The target is an ABM domain-containing protein.

Target sequence: MDGTGRIGRLMMMRAQPGRGSELADALVRVAEGLRGFPGCELYLVSQDRSAPDTVRVTEVWADEAAAQAALAAPAADSTAPSVNDVLAMLAGPPERVDVVPLGGVGAGDAGR

Starting antibody Fv, with heavy (HC) and light (LC) chains each numbered sequentially: VH: QVQLQQSGAELVKPGASVKLSCKASGYSFTSHSMNWVRQRPEQGLEWIGWISSGWGVDQYNEKFKGKATLTTDTSSSTAYMQLSRLTSEDSAVYFCARYDLDTDSMYWGQGTLVTVSA VL: DIVMTQSPATLSVTPGDRVSLSCRASQSLDKAVHWYQQKSHESPRLLIKYASELASGIPSRFSGSGSGSDFTLSINSVEPEDVGVYYCQNYMSMRTTFGAGTKLELK

Predicted structure:
Amino acid sequence: MDGTGRIGRLMMMRAQPGRGSELADALVRVAEGLRGFPGCELYLVSQDRSAPDTVRVTEVWADEAAAQAALAAPAADSTAPSVNDVLAMLAGPPERVDVVPLGGVGAGDAGR
Amino acid sequence: QVQLQQSGAELVKPGASVKLSCKASGYSFTSHSMNWVRQRPEQGLEWIGWISSGWGVDQYNEKFKGKATLTTDTSSSTAYMQLSRLTSEDSAVYFCARYDLDTDSMYWGQGTLVTVSA
Amino acid sequence: DIVMTQSPATLSVTPGDRVSLSCRASQSLDKAVHWYQQKSHESPRLLIKYASELASGIPSRFSGSGSGSDFTLSINSVEPEDVGVYYCQNYMSMRTTFGAGTKLELK
Repeated sequence: MDGTGRIGRLMMMRAQPGRGSELADALVRVAEGLRGFPGCELYLVSQDRSAPDTVRVTEVWADEAAAQAALAAPAADSTAPSVNDVLAMLAGPPERVDVVPLGGVGAGDAGR
Repeated sequence: QVQLQQSGAELVKPGASVKLSCKASGYSFTSHSMNWVRQRPEQGLEWIGWISSGWGVDQYNEKFKGKATLTTDTSSSTAYMQLSRLTSEDSAVYFCARYDLDTDSMYWGQGTLVTVSA
Repeated sequence: DIVMTQSPATLSVTPGDRVSLSCRASQSLDKAVHWYQQKSHESPRLLIKYASELASGIPSRFSGSGSGSDFTLSINSVEPEDVGVYYCQNYMSMRTTFGAGTKLELK
């Protein structure tokens, strides 16, 4: 236990054929909507260079409750796409790897 | 190794409800969604829906809304499907199945037979 | 939802026959189709992914072709153990659908 309760998630999403950039753009808008959101420490969207329909999100949250609160937040209160809007672009269910944030440059204060 | 162990056969009366389970092992349960599929005698495969405990969302085939309710218990790595207001048309084998985008593999449980009989 | 139409419903064959099973989608899927084999009293087994890619451990007598809305599963020399039902699956979106199946049986 790192003693902070911080959680990390490595998300992988595969867009429907040819919709990778559309998905990536939508997820960047989700990330912009999380600016200043309580407990959101990192939400980085990356498109796979060799497989443009694959988009990955690296997340760090202060705790599980913060992550849940972000998912529960109404999309109608922002211009960001809803969870259902993102799901509609996917070829299959998202995949997630849970990780413990250990630290790094640009990942916030994971060690402190 | 990925394993999906489904609960045993059910014999139930019309109008009753049943809750089927699918216990997962060999992978991080929250990393993948769980699909449910119905196969009635001598008939094809019908997708019921999926649920993701890690993502906190689900989707249902419209045909099964009101009939099936999907839930999970992450502490036991178990997915559940409750079938309500059963009729003889609900007699079938019910499969749980996990799809893995990385390996393009579908990992199926062994199926649970539900028989609805007066 | 995307409708997957399989034909024929039943195909009676003799070992050694070359056969083709058809699957047609109600809209273009590019190559987002998987094929499964289900033998009696078993769970479905993945045969072909993405319309044409042979799944691991599947005999080379199986092949898949097609794109868009028309897809074909071929068996170039049927074996007795190939008896079963073959399903195509739409994988274009998270709301997957299956065809009604083609039953392959021996004469």

All structures and binding changes here come from computer predictions, not measurements.

## Candidate 1: LC Ser93 to Phe

LC Ser93, in CDR-L3, brushes target Gln16, Leu90 and Ala91. Is swapping it for Phe predicted to help binding?

Result: No, it is predicted to hurt, and the swap is dropped. No reliable binding arrangement emerges, perhaps because the ring is too bulky for this spot.

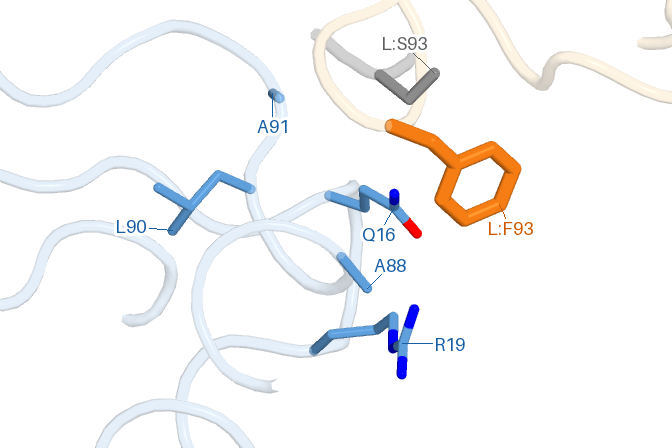
LC Ser93 to Phe, overlaid on the earlier pose near target Gln16, Leu90 and Ala91, with the old side chain gray, the new orange and target residues blue. Throughout, dashed lines are the polar contacts of just the one model drawn; the text follows the consensus of the predictions, so the two can differ.

## Candidate 2: HC Trp55 to Phe

HC Trp55, in CDR-H2, rests against target Met11, Met13, Val83, Leu87 and Pro94. Does predicted binding go down with Phe here?

Result: Yes, it goes down, so Trp stays. The complex cannot be placed with confidence. A smaller ring probably covers too little of this broad hydrophobic patch.

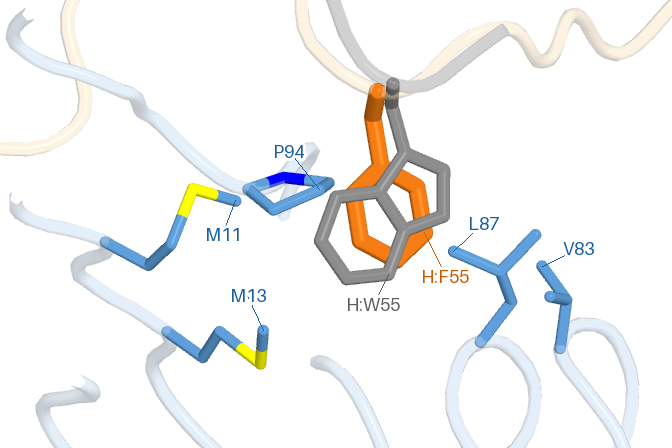
HC Trp55 to Phe, with target Met11, Met13, Val83, Leu87 and Pro94.

## Candidate 3: HC Ser52 to Phe

HC Ser52, in CDR-H2, makes no consistent target contact. True or false: swapping it for Phe favors predicted binding.

Result: True, by a large margin, and this becomes the best design so far. The ring meets target Met11, Pro94 and Glu95, probably filling space that serine leaves empty. HC Trp55 also reaches target Val86, while HC Thr30 gains a hydrogen bond to target Arg96 and HC Ser31 loses one.

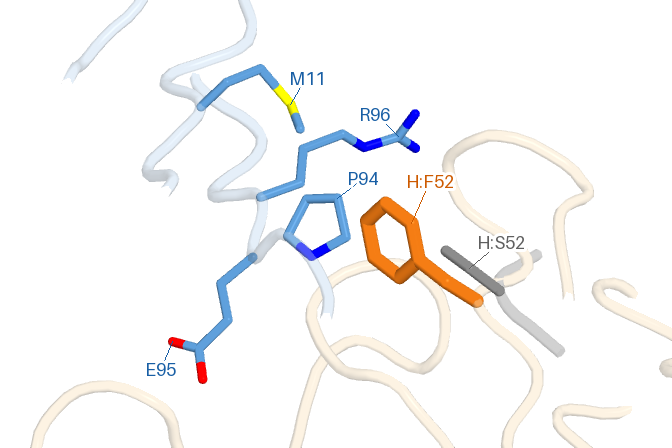
HC Ser52 to Phe, with target Met11, Pro94, Glu95 and Arg96.

## Candidate 4: HC Ser31 to Trp

HC Ser31, in CDR-H1, forms a backbone-to-backbone hydrogen bond with target Arg96. How does Trp here compare with the best design so far?

Result: It is predicted to perform far worse and is discarded. There is no dependable pose to inspect, but the large ring may keep the backbones apart.

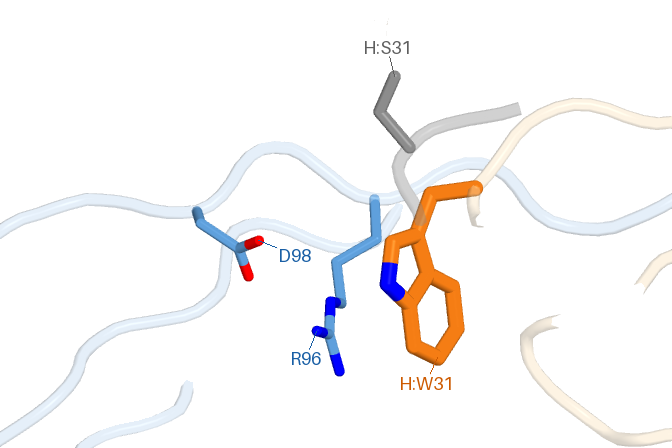
HC Ser31 to Trp, with target Arg96 and Asp98.

## Candidate 5: LC Met92 to Tyr

LC Met92, in CDR-L3, grazes target Pro17 and Ala91. Can a swap to Tyr be expected to benefit binding?

Result: No, it is predicted to make little difference, so Met stays. Tyr lies against target Pro17, and LC Ser93 settles against target Gln16. These contacts may be too peripheral to matter.

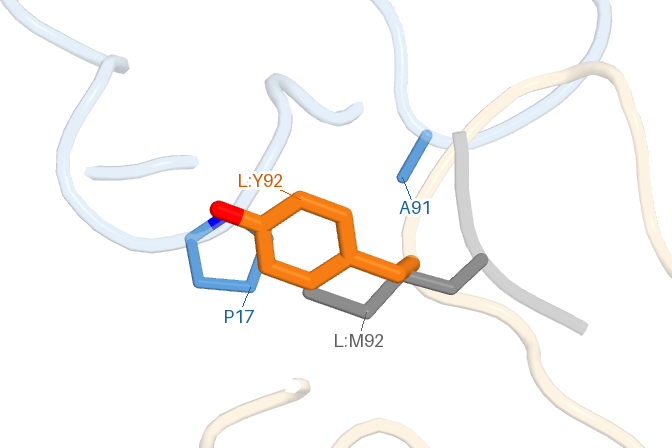
LC Met92 to Tyr, with target Pro17 and Ala91.

## Candidate 6: HC Gly54 to Gln

The backbone of HC Gly54, in CDR-H2, hydrogen-bonds to target Arg96. After a swap to Gln, does predicted binding fall?

Result: Yes, it falls, and Gly stays. Gln touches and hydrogen-bonds to target Arg96, but HC Thr30 loses its bonds to target Arg96 and Asp98, and HC Phe52 loses contact with target Glu95. Adding a side chain seems to disturb its neighbors.

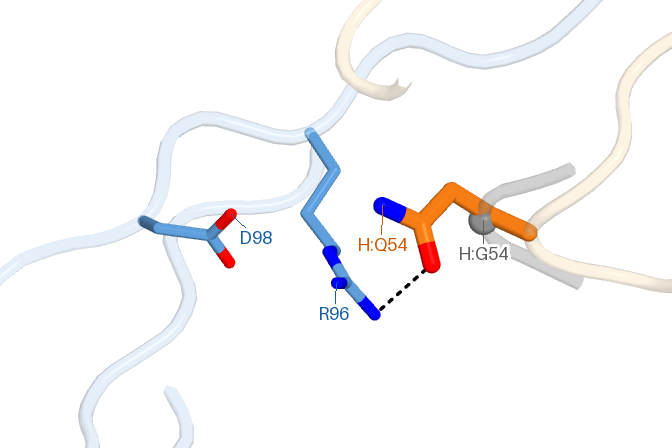
HC Gly54 to Gln, with target Arg96 and Asp98.

## Candidate 7: HC positions 31, 52 and 101

This candidate combines HC Ser31 to Thr, HC Phe52 to Leu and HC Leu101 to Val. Ser31 bonds to target Arg96, and Phe52 meets target Met11, Pro94 and Glu95. Leu101, in CDR-H3, lies along target Met12, Met13, Arg14 and Glu95, its backbone bonding to the last two. True or false: the combination favors predicted binding.

Result: False; it is strongly disfavored, and none of it is kept. The pose becomes uncertain. Losing the Phe ring is a plausible cause, but no single swap can be blamed.

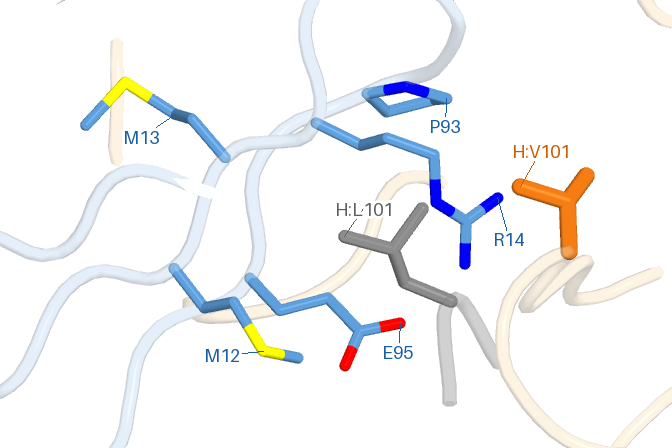
HC Leu101 to Val, overlaid on the earlier pose near target Met12, Met13, Arg14 and Glu95.

## Candidate 8: HC Gly54 to Lys

HC Gly54 still holds target Arg96 through its backbone. How does Lys here measure up to the best design so far?

Result: Predicted binding is far worse, so Gly remains. No trustworthy pose forms. As with Gln, a side chain may crowd the site, and a positive charge beside target Arg96 could add repulsion.

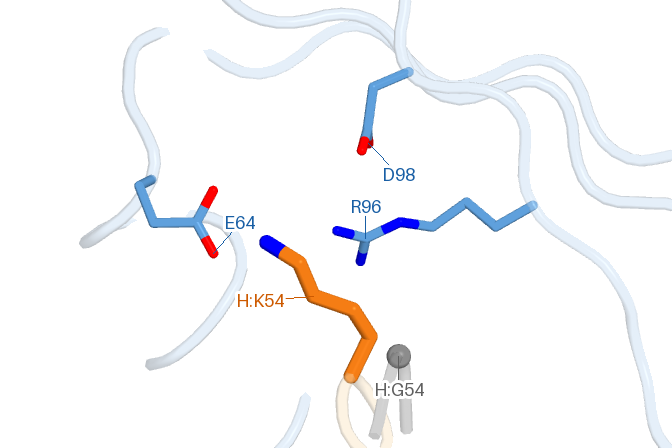
HC Gly54 to Lys, with target Glu64, Arg96 and Asp98.

## Candidate 9: LC Met94 to Ile

LC Met94, in CDR-L3, contacts target Leu87 and the loop from Leu90 to Pro93, pairing backbones with Ala91. Is a swap to Ile predicted to be beneficial?

Result: Yes, and it joins HC Phe52 in the best design so far. Ile keeps target Leu87, Leu90 and Gly92, and the backbone bond shifts to Leu90. HC Thr30 loses its bond to target Arg96. The stiffer, branched side chain may fit better, though the contacts alone do not explain the gain.

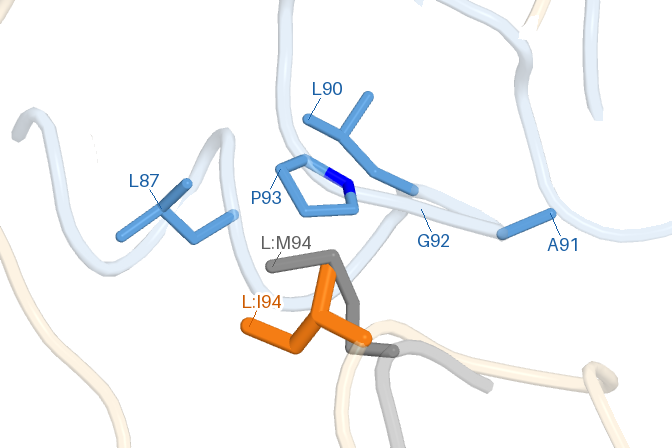
LC Met94 to Ile, with target Leu87, Leu90, Ala91, Gly92 and Pro93.

## Candidate 10: HC positions 101, 102 and 104

CDR-H3 takes HC Leu101 to Val, HC Asp102 to Glu and HC Asp104 to Gln. Leu101 contacts target Met12, Arg14 and Glu95, Asp102 skims target Met12 and Glu95, and Asp104 forms a salt bridge with target Arg14. Does predicted binding go down?

Result: No, it goes up, and all three enter the best design so far. Val101 nestles against target Met12, Met13, Pro94 and Glu95, keeping a backbone bond to Glu95. The backbone bond to target Arg14 now comes from Glu102, and Gln104 leans on Arg14 without a salt bridge. The loop may sit better, but the credit cannot be divided. Val101 was also in candidate 7, so it is evidently tolerated in at least some combinations.

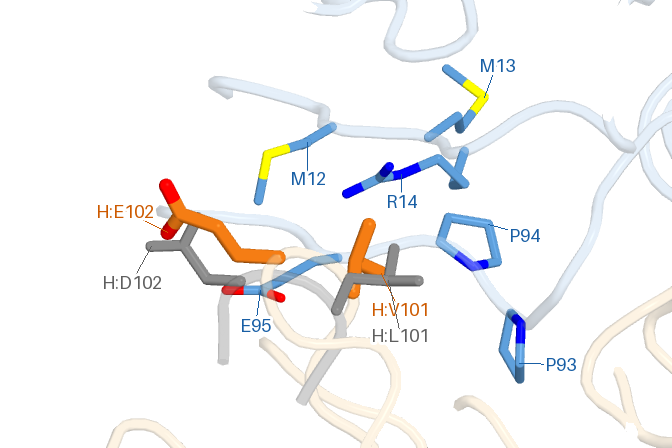
HC Leu101 to Val and HC Asp102 to Glu, with target Met12, Met13, Arg14, Pro94 and Glu95.

## Candidate 11: HC His32 to Tyr

HC His32, in CDR-H1, touches and hydrogen-bonds to target Glu95. True or false: Tyr here favors predicted binding.

Result: False; it disfavors binding, and His stays. Tyr keeps the contact but loses the hydrogen bond. That loss apparently outweighs new bonds from HC Ser31 to target Arg96 and from HC Val101 to target Arg14.

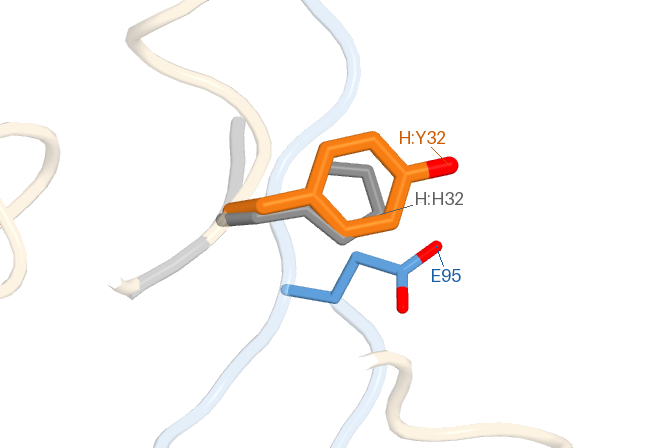
HC His32 to Tyr, with target Glu95.

## Candidate 12: LC Thr96 to Leu

LC Thr96, in CDR-L3, has no lasting contact with the target. How does Leu here compare with the best design so far?

Result: It is predicted to underperform and is set aside. Leu just reaches target Pro93, and HC Val101 gains a backbone bond to target Arg14. These contacts do not account for the decline.

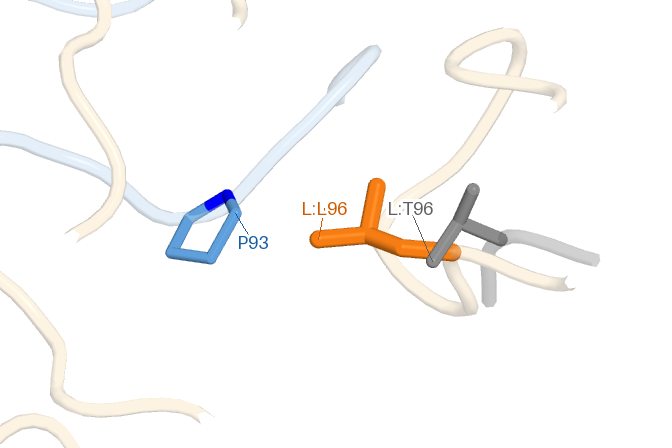
LC Thr96 to Leu, with target Pro93.

## Candidate 13: HC positions 50, 55 and 99

The swaps are HC Trp50 to Ile, HC Trp55 to Tyr and HC Tyr99 to His. Trp50, in CDR-H2, covers target Leu87 and Pro93, and Trp55 spans the hydrophobic patch, now including target Leu71. Tyr99, in CDR-H3, rests on target Gly92 and Pro93. Can the set be expected to benefit binding?

Result: No, it is predicted to be highly detrimental and is dropped. Ile50 and His99 retain only target Pro93. Tyr55 touches target Met11, Leu71 and Arg96 but gives up Met13, Val83, Val86, Leu87 and Pro94. HC Val57 moves from target Leu87 to Leu71. Despite new hydrogen bonds elsewhere, the lost hydrophobic cover probably dominates, though no swap is isolated.

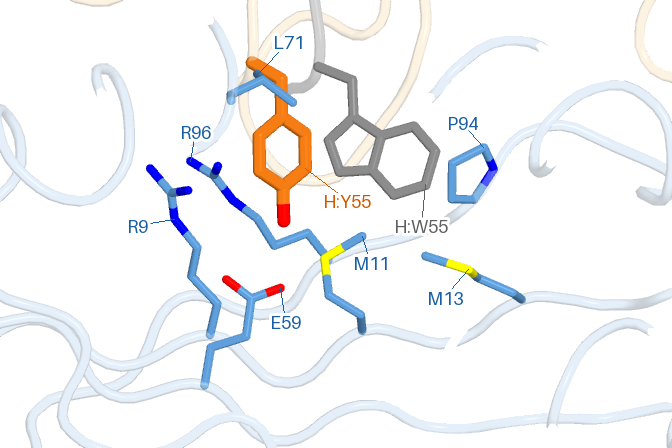
HC Trp55 to Tyr, with target Met11, Met13, Leu71, Pro94 and Arg96.

## Candidate 14: LC Met92 to Tyr

In the current design, LC Met92 sits against target Pro17. Does predicted binding drop with Tyr in this setting?

Result: No, it stays about level, and Met remains. Tyr makes the same contact, suggesting that either side chain serves.

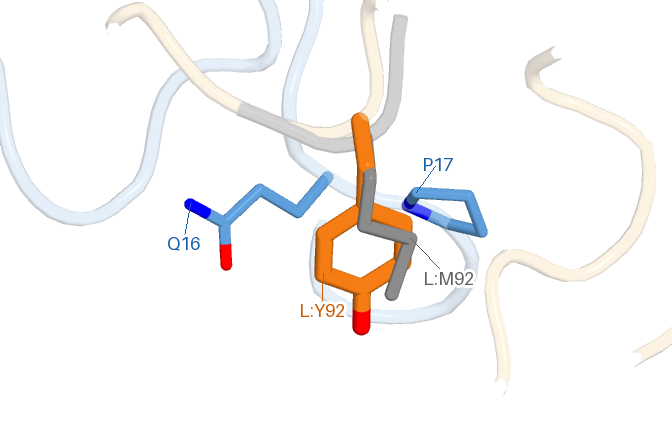
LC Met92 to Tyr, with target Gln16 and Pro17.

## Candidate 15: HC Gly56 to Asp

HC Gly56, in CDR-H2, makes no regular target contact. True or false: a swap to Asp favors predicted binding.

Result: False; binding is essentially unaffected, so Gly stays. Asp only brushes target Gln68 and Leu71, and neither offers an opposite charge.

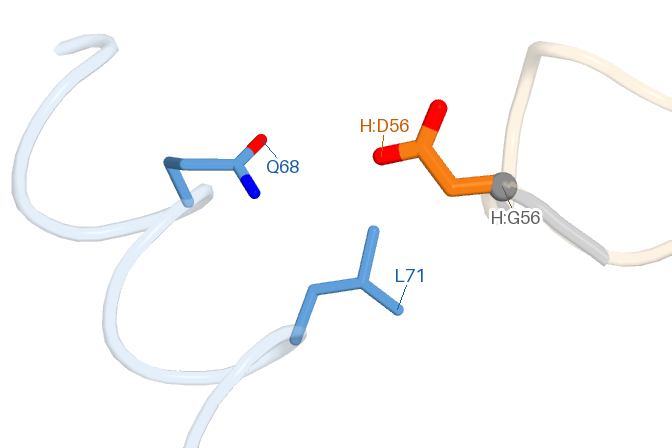
HC Gly56 to Asp, with target Gln68 and Leu71.

## Candidate 16: LC Ser93 to Thr

LC Ser93 lightly contacts target Gln16, Leu90, Ala91 and Gly92. How does Thr here compare with the best design so far?

Result: It is predicted to roughly match it and is not kept. The same light contacts persist, and HC Gln104 gains a hydrogen bond to target Arg14. The site seems to accept an added methyl group more readily than a Phe ring.

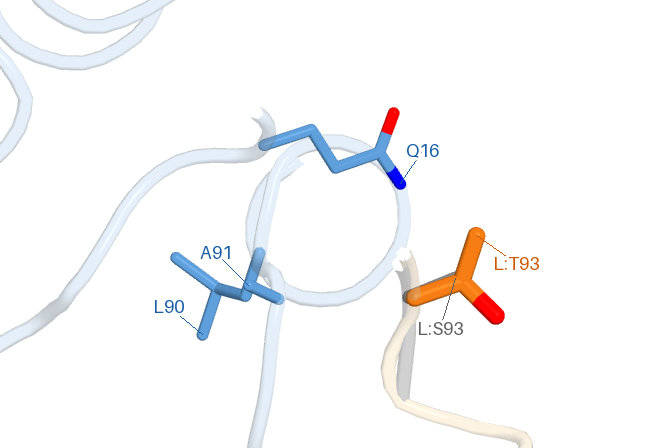
LC Ser93 to Thr, with target Gln16, Leu90 and Ala91.

## The best design overall

Candidate 10 is the best, with predicted binding far better than the start and a confidently modelled interface. It carries HC Phe52, Val101, Glu102 and Gln104, plus LC Ile94.

Final sequence: VH: QVQLQQSGAELVKPGASVKLSCKASGYSFTSHSMNWVRQRPEQGLEWIGWIFSGWGVDQYNEKFKGKATLTTDTSSSTAYMQLSRLTSEDSAVYFCARYDVETQSMYWGQGTLVTVSA VL: DIVMTQSPATLSVTPGDRVSLSCRASQSLDKAVHWYQQKSHESPRLLIKYASELASGIPSRFSGSGSGSDFTLSINSVEPEDVGVYYCQNYMSIRTTFGAGTKLELK

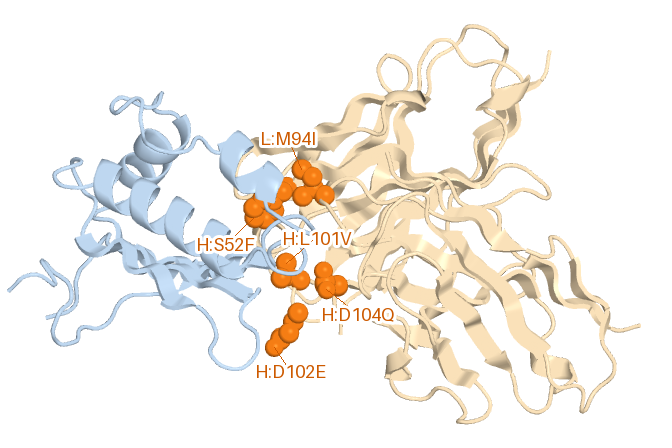
The final complex, with the target pale blue, the binder pale orange and changed side chains as orange spheres.

## What does this target want from a binder?

The predictions favor large aromatic side chains over the target's hydrophobic surface: HC Trp55 across Met11, Met13, Val83, Val86 and Leu87, and HC Phe52 against Met11 and Pro94. HC Trp50 and Tyr99 cover target Pro93, though they were changed only in combination. Branched hydrophobic LC Ile94 suits target Leu87 and Leu90.

Near target Arg96, they favor small residues that bond through the backbone, HC Ser31 and Gly54, with HC His32 hydrogen-bonding to target Glu95. HC Val101, Glu102 and Gln104 are favored as a set, even without a salt bridge to target Arg14.

The predictions disfavor a smaller ring at HC 55, long side chains at HC 54, bulky rings at HC 31 or LC 93, Tyr at HC 32 and Leu at LC 96. The swaps tried at LC 92 and HC 56 change little.